# Side-chain replacements in a minibinder against a QdtA cupin domain protein

The target is a sugar 3,4-ketoisomerase QdtA cupin domain-containing protein from Flavobacteriaceae, possibly a single domain of it: MWENSNPKLIKGGIHQDHRGSISFVNDFSLGRIKRFYTLSHPNTSIVRAWQGHKKQTRCFHVTKGVFFVACVKIDDWENPSKSLQAETFILDSKEPSVLFVPKGYANGIKALQNDSILLSFSETAFDDKIEDDEFRYDSNLWVDWKSIN

The starting design is a helical minibinder of 88 residues: MSPELKAALSSEVTLKQQIKDEQELLVHYQGELAKWEGKGDKSAYTQQNIKQNQHEIRGAKRAIKQLKKALVRNQAEIAEARAKDAAQ

In silico complex, binder last:
């Protein structure tokens, strides 16, 4: 997974019994993860795009609701081409998965249900100098977010 | 108008809004940092919140700088597209 050059959806499952459920993604390794955070979107109009990491990977897992995630391989970090193609994924908490995003990509996210919750995993510790590896671009570049429902 | 000019004008609207949003976030995080620093304690909880707000401030400043560069390029593209359309 960590050596993969393309985004990869690592599928898991849900075990249900009388006590509730266990959502799992057993093929996802935490070996390089040094921190995580959760983010929630109260409604489906919120878009976070585009954030790129030249040297870092990112992993996403949805614990409640549904997120649309788009990934774009960046060609020029200062002025990326407007014609880059987004690879897109649906992260649905009812079909647990982890999306692995390799280094060299930018991503954008939008919740498809109110009150959706996403975990973001990073291989970089919080106190590392990660700000030098954070790139922001025009949200309008590669996905028509209004058309995503 | 040409499709190129339409797209460039749409990008200008989005970029200006993103910059405004980041500027508002920067002010918000600066206020939060002042509140946490004003507590004056060394607890792990307070120190983590100070570090988090410092991180968010640096991130917002970087985003504003990068988006402003993109806006300058976008405005040059608008001017060029207008000149090209007027020459037709």
């Amino acid at each position: 997974m960590w050596e993969n050059s393309n985004p990869k959806l690592i599928k898991g499952g849900i075990h249900q019994d009388h006590r509730g459920s266990i959502s799992f993604v057993n093929d996802f390794s935490l070996g390089r993860i040094k921190r995580f955070y959760t983010l929630s979107h109260p409604n489906t109009s919120i878009v976070r795009a585009w954030q790129g990491h030249k040297k870092q990977t990112r992993c996403f897992h949805v614990t409640k609701g549904v997120f649309f995630v788009a990934c774009v391989k960046i060609d020029d970090w200062e002025n990326p081409s407007k014609s880059l193609q987004a690879e897109t994924f649906i992260l649905d908490s009812k079909e647990p998965s982890v999306l692995f995003v390799p280094k060299g990509y930018a991503n954008g996210i939008k919740a498809l249900q109110n009150d959706s919750i996403l975990l973001s995993f990073s291989e970089t510790a919080f106190d590392d100098k990660i700000e030098d590896d954070e790139f922001r671009y025009d949200s309008n570049l590669w996905v028509d977010w209004k058309s995503i429902n | 108008m040409s499709p190129e000019l339409k797209a460039a004008l749409s990008s200008e609207v989005t970029l200006k809004q993103q910059i405004k949003d980041e500027q508002e976030l920067l002010v918000h995080y600066q206020g939060e940092l002042a509140k946490w620093e004003g507590k004056g304690d060394k607890s792990a909880y307070t120190q983590q919140n100070i570090k988090q707000n410092q991180h968010e401030i640096r991130g917002a400043k970087r985003a504003i700088k990068q988006l402003k560069k993109a806006l300058v390029r976008n405005q040059a593209e608008i001017a060029e597209a207008r000149a090209k359309d007027a020459a037709q």

The site centres on target residues Phe126 to Asn140, which run through loops, a short helix and a strand, with Glu78, Asn79 and Lys82 in a separate loop. The binder's first helix faces target Arg136 to Asn140, and its second reaches from Phe126 to Lys82. All structures and effects on binding described here are computational predictions, not measurements. Replacements are always in the binder, and each design is made from and compared with the running best, initially the starting design.

1. With lysine in place of Leu67, predicted affinity decreases sharply. Leucine rests against target Tyr137, which lysine only grazes, so a hydrophobic contact has probably been traded for a poorly accommodated charge. Binder Gln18 gains hydrogen bonds, but Ser10, Ser11 and Thr14 lose contacts with target Asp138 and Asn140.

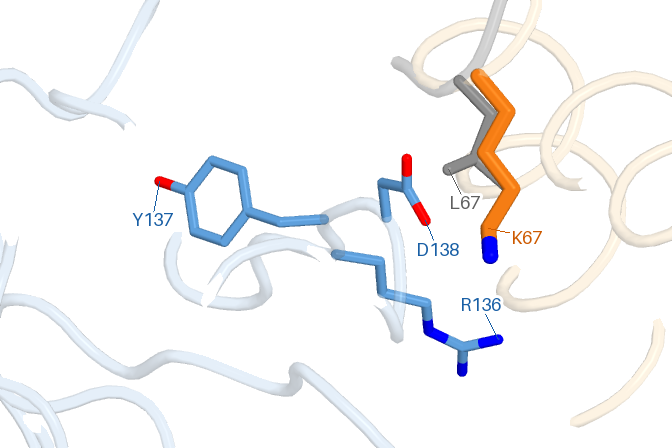
Lysine (orange, new) in place of Leu67 (gray, old), with target Arg136, Tyr137 and Asp138 in blue. Each close-up shows one of several predicted models, with close polar atoms joined by dashes; the discussion ignores those that don't recur across predictions.

2. Lysine in place of Gly59 strengthens the modelled interaction. Glycine makes no lasting contact, whereas lysine lies against target Glu134. Added surface and a positive charge near an acid plausibly outweigh the loss of binder Ser10's hydrogen bond to target Asn140, although no salt bridge appears. This design becomes the running best.

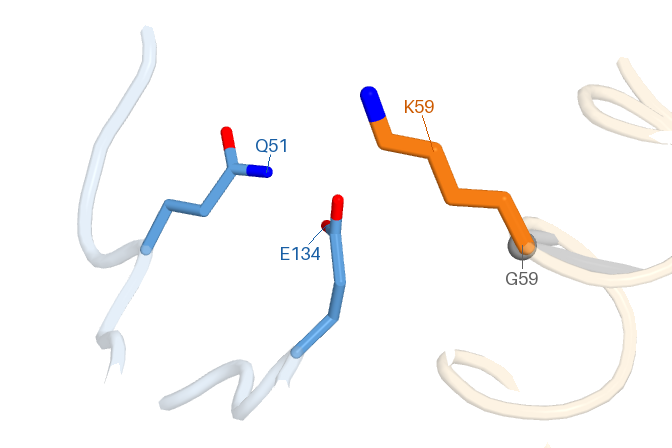
Lysine in place of Gly59, with target Gln51 and Glu134.

3. Tyrosine in place of Gln66 makes the modelled interaction much weaker. The glutamine amide hydrogen-bonds to the backbone of target Glu134 and Arg136, while tyrosine instead leans on Phe135. Aromatic packing seems a poor substitute for satisfying those backbone groups.

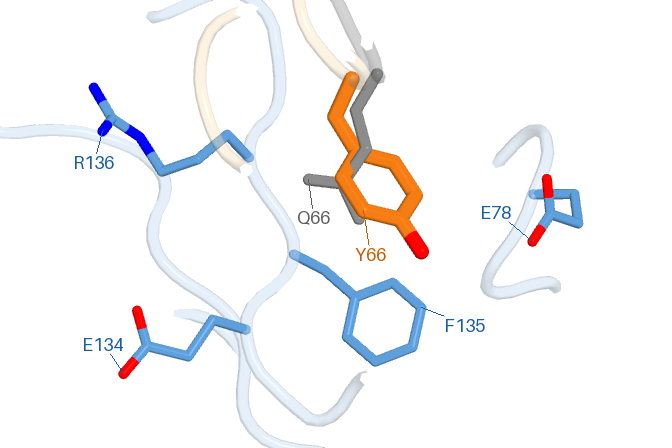
Tyrosine in place of Gln66, with target Glu78, Glu134, Phe135 and Arg136.

4. Isoleucine in place of Lys51 leaves predicted affinity essentially unchanged. It packs against target Phe126, which lysine scarcely reaches, but this hydrophobic contact at the end of the site brings no evident benefit. Lys51 stays.

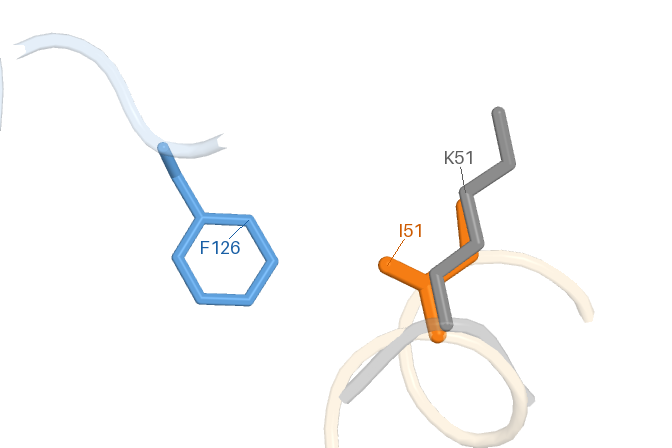
Isoleucine in place of Lys51, with target Phe126.

5. Predicted affinity decreases with serine in place of Glu22 and alanine in place of Glu77. The glutamates form salt bridges with target Arg136 and Lys82, respectively, and neither small, neutral substitute keeps a stable contact. Lost charge pairing is the likely cause, though each position's share is unknown.

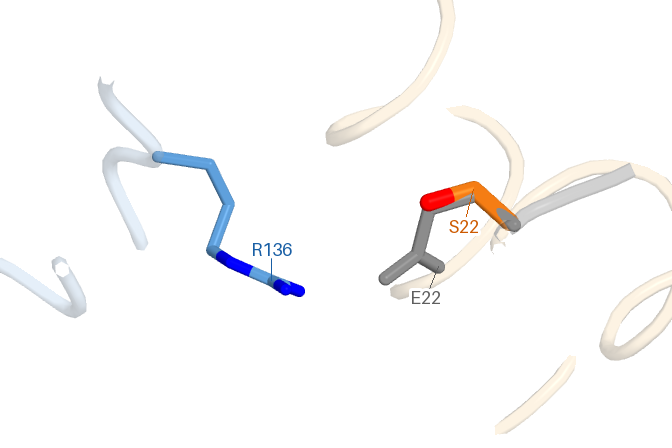
Serine in place of Glu22, with target Arg136.

6. Combining tryptophan in place of Lys51 with glutamine in place of Glu77 weakens the modelled interaction. Despite its size, tryptophan brushes target Phe126 no more than lysine does. Glutamine reduces the salt bridge with target Lys82 to a hydrogen bond. The missing charge may matter, but either replacement could be responsible.

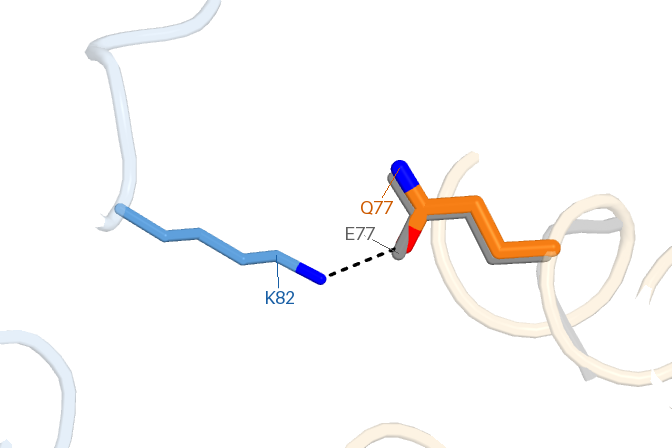
Glutamine in place of Glu77, with target Lys82.

7. With glutamate in place of Arg62 and aspartate in place of Glu77, predicted affinity holds about level. Aspartate preserves the salt bridge to target Lys82. Glutamate gives up arginine's hydrogen bonds to the backbone of target Glu131, Asp132 and Glu134, and brings a like charge near Asp132. Binder Arg58 also loses its salt bridge to target Glu131. Extra packing by binder Gln66 may compensate, but the contacts do not readily explain this tolerance. Neither replacement is kept.

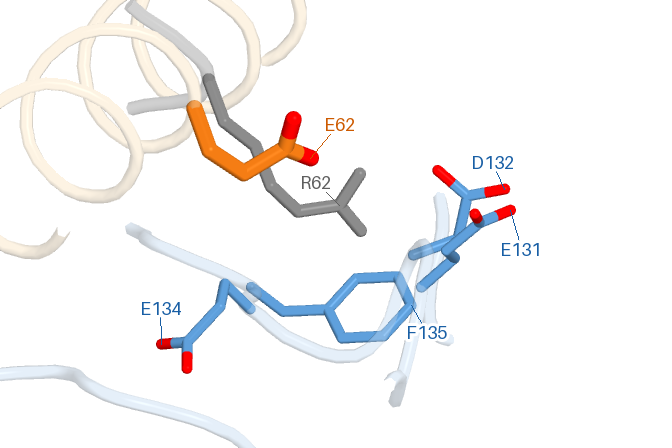
Glutamate in place of Arg62, with target Glu131, Asp132, Glu134 and Phe135.

8. Leucine in place of Ala8, together with methionine in place of Gln18, increases predicted affinity. Leucine only skims target Lys82. Methionine keeps the packing against target Asp138 but forfeits glutamine's hydrogen bonds to the backbone of Tyr137 and Ser139. Greater hydrophobic burial or helix stability might help, though the contacts show no clear cause and neither replacement is tested alone. Both enter the running best.

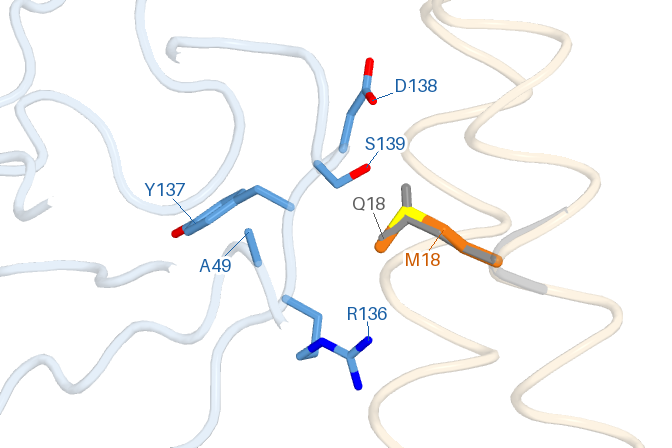
Methionine in place of Gln18, with target Ala49 and Arg136 to Ser139.

9. The modelled interaction gets far weaker with arginine in place of Thr14 and tyrosine in place of Gln66. Arginine exchanges threonine's hydrogen bond to target Asn140 for a salt bridge with Asp138. Tyrosine again forfeits the backbone hydrogen bonds, and binder His55 and Arg62 lose hydrogen bonds to target Glu131. Given design 3, tyrosine could account for the decline, leaving arginine's effect uncertain.

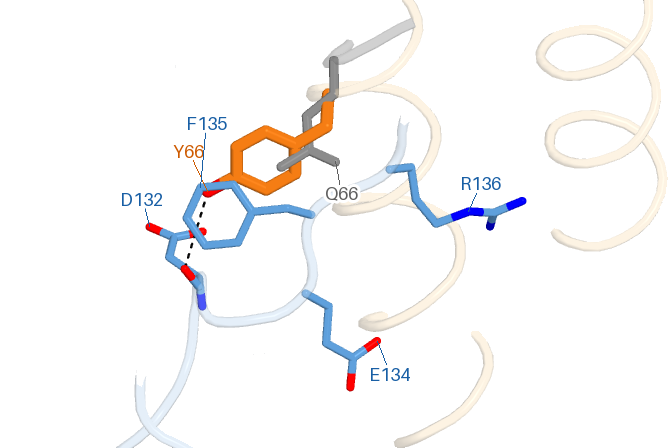
Tyrosine in place of Gln66, with target Asp132, Glu134, Phe135 and Arg136.

10. Phenylalanine in place of Leu67 makes little difference to predicted affinity. In the running best, leucine packs against target Arg136; the larger ring covers Tyr137 as well, while binder Thr14 loses its packing against target Asn140. Unlike lysine, a second hydrophobic residue seems acceptable here, but it is not adopted at this step.

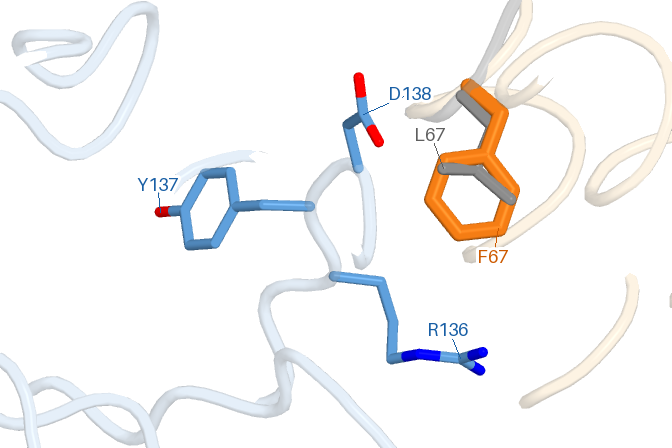
Phenylalanine in place of Leu67, with target Arg136, Tyr137 and Asp138.

11. Isoleucine in place of Thr14 decreases predicted affinity. Threonine packs against and hydrogen-bonds to target Asn140, whereas isoleucine has only glancing contact with Asp138, Ser139 and Asn140. Both side chains are β-branched, which suggests that this polar loop favors the hydroxyl group.

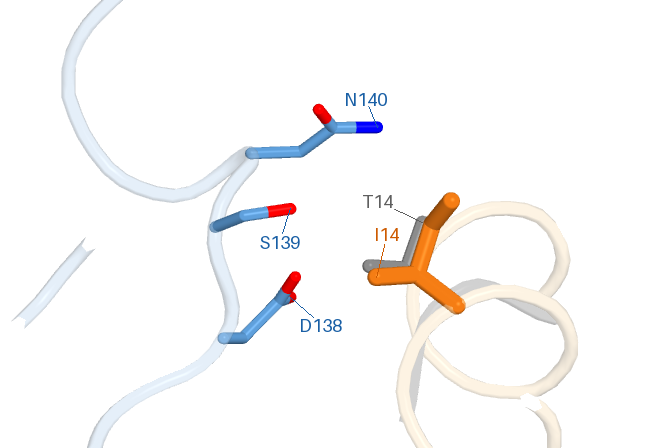
Isoleucine in place of Thr14, with target Asp138, Ser139 and Asn140.

12. Arginine in place of Leu15 and glutamine in place of Glu77 together bring a large decrease in predicted affinity. Like leucine, arginine packs against target Asp138, forming no salt bridge in return for its charge. Glutamine this time has no persistent contact with target Lys82. The drop exceeds that in design 6, so arginine may contribute, although the backgrounds differ.

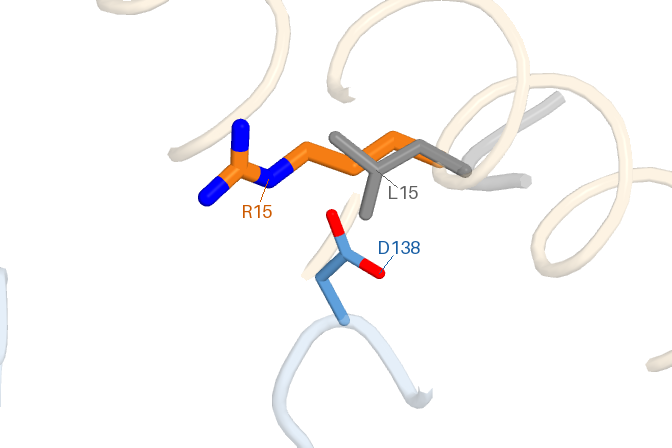
Arginine in place of Leu15, with target Asp138.

13. The modelled interaction is about as strong with leucine in place of Asn53. Neither side chain engages the target consistently, which probably explains the indifference. The running best keeps asparagine.

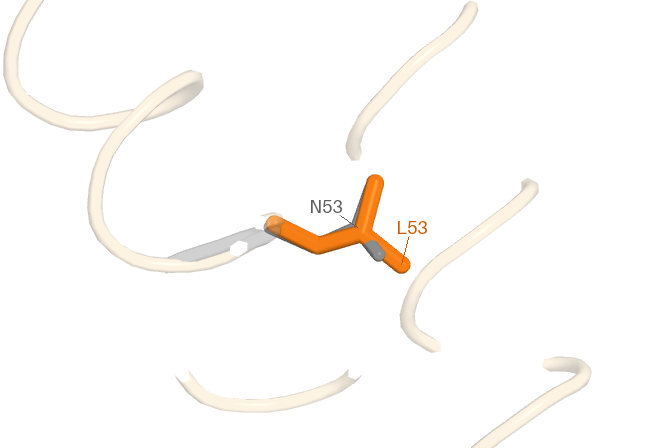
Leucine in place of Asn53, with no target residue near enough to draw.

14. With asparagine in place of Thr14 and phenylalanine in place of Leu67, the modelled interaction gets stronger. Asparagine leaves target Asn140 and hydrogen-bonds to Asp138 and Ser139, as suits an amide that can both donate and accept. Phenylalanine again spans target Arg136 and Tyr137, and binder Arg73 regains a hydrogen bond to the backbone of target Glu78. Since phenylalanine alone is neutral in design 10, the gain probably comes from asparagine or from the combination. This becomes the running best.

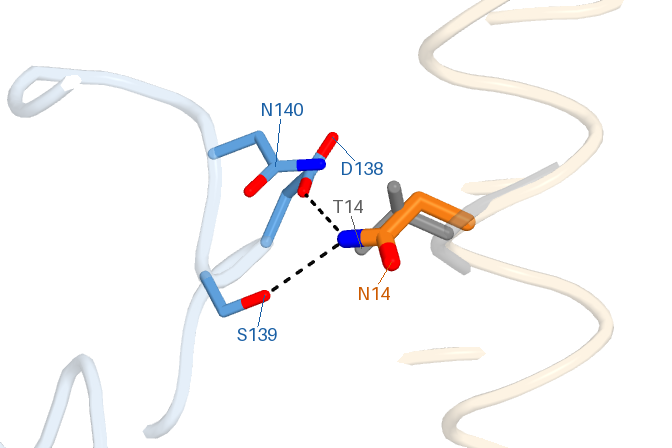
Asparagine in place of Thr14, with target Asp138, Ser139 and Asn140.

15. Predicted affinity decreases steeply with methionine in place of Asn14 and glutamate in place of Arg73. Methionine lies along target Asp138 to Asn140 without asparagine's hydrogen bonds. Glutamate loses arginine's hold on the backbone of target Glu78 and its packing against Asn79. Either loss could underlie the result.

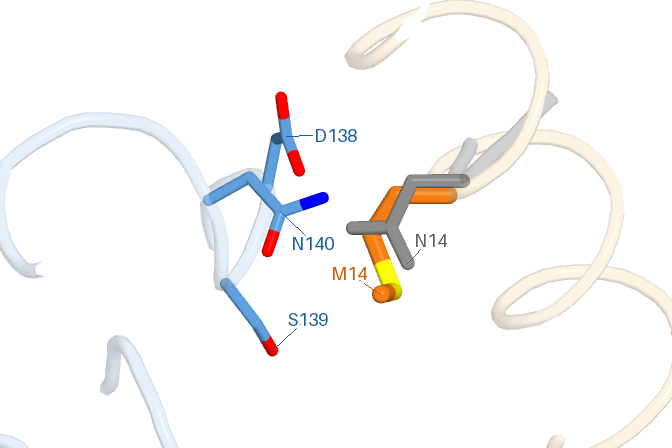
Methionine in place of Asn14, with target Asp138, Ser139 and Asn140.

16. Threonine in place of Met18, paired with glutamate in place of Lys59, greatly weakens the modelled interaction. The shorter threonine loses methionine's packing against target Asp138 and Ser139. Glutamate still touches target Glu134, but now with a like charge, and binder His55 and Arg58 lose contacts with target Glu131. Lost packing and repulsion are both plausible causes and cannot be separated.

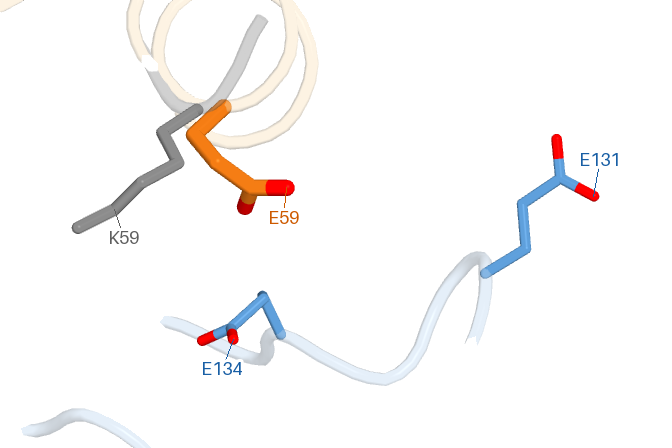
Glutamate in place of Lys59, with target Glu131 and Glu134.

The best overall is design 14, which carries Leu8, Asn14, Met18, Lys59 and Phe67. Its interface is modelled with confidence, and its predicted affinity is far above that of the start.

Its sequence is: MSPELKALLSSEVNLKQMIKDEQELLVHYQGELAKWEGKGDKSAYTQQNIKQNQHEIRKAKRAIKQFKKALVRNQAEIAEARAKDAAQ

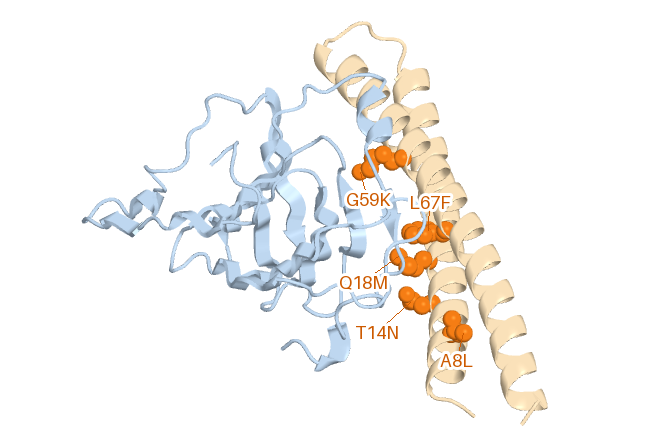
The final complex, with the target pale blue, the binder pale orange and the side chains that differ from the start as orange spheres.

Against this target, the predictions favor a binder that follows the strand and the polar residues on either side. The clearest preferences are glutamine at binder position 66 for the backbone of target Glu134 and Arg136, leucine or phenylalanine at 67 against Arg136 and Tyr137, lysine at 59 beside Glu134, and a small hydrogen-bonding residue at 14, probably best asparagine, for the Asp138 to Asn140 loop.

Paired replacements give less certain support to binder Leu15 and Met18 against target Asp138, acids at binder positions 22 and 77 for target Arg136 and Lys82, and binder Arg73 for the Glu78 loop. Binder Arg58 and Arg62 also meet the acidic patch, although their contacts can be lost without predicted cost in one combination, and positions 51 and 53 offer no evident gain. The predictions argue against tyrosine at 66, lysine at 67 and isoleucine at 14 and, more tentatively, against an acid at 59 or 73 or a neutral residue at 77.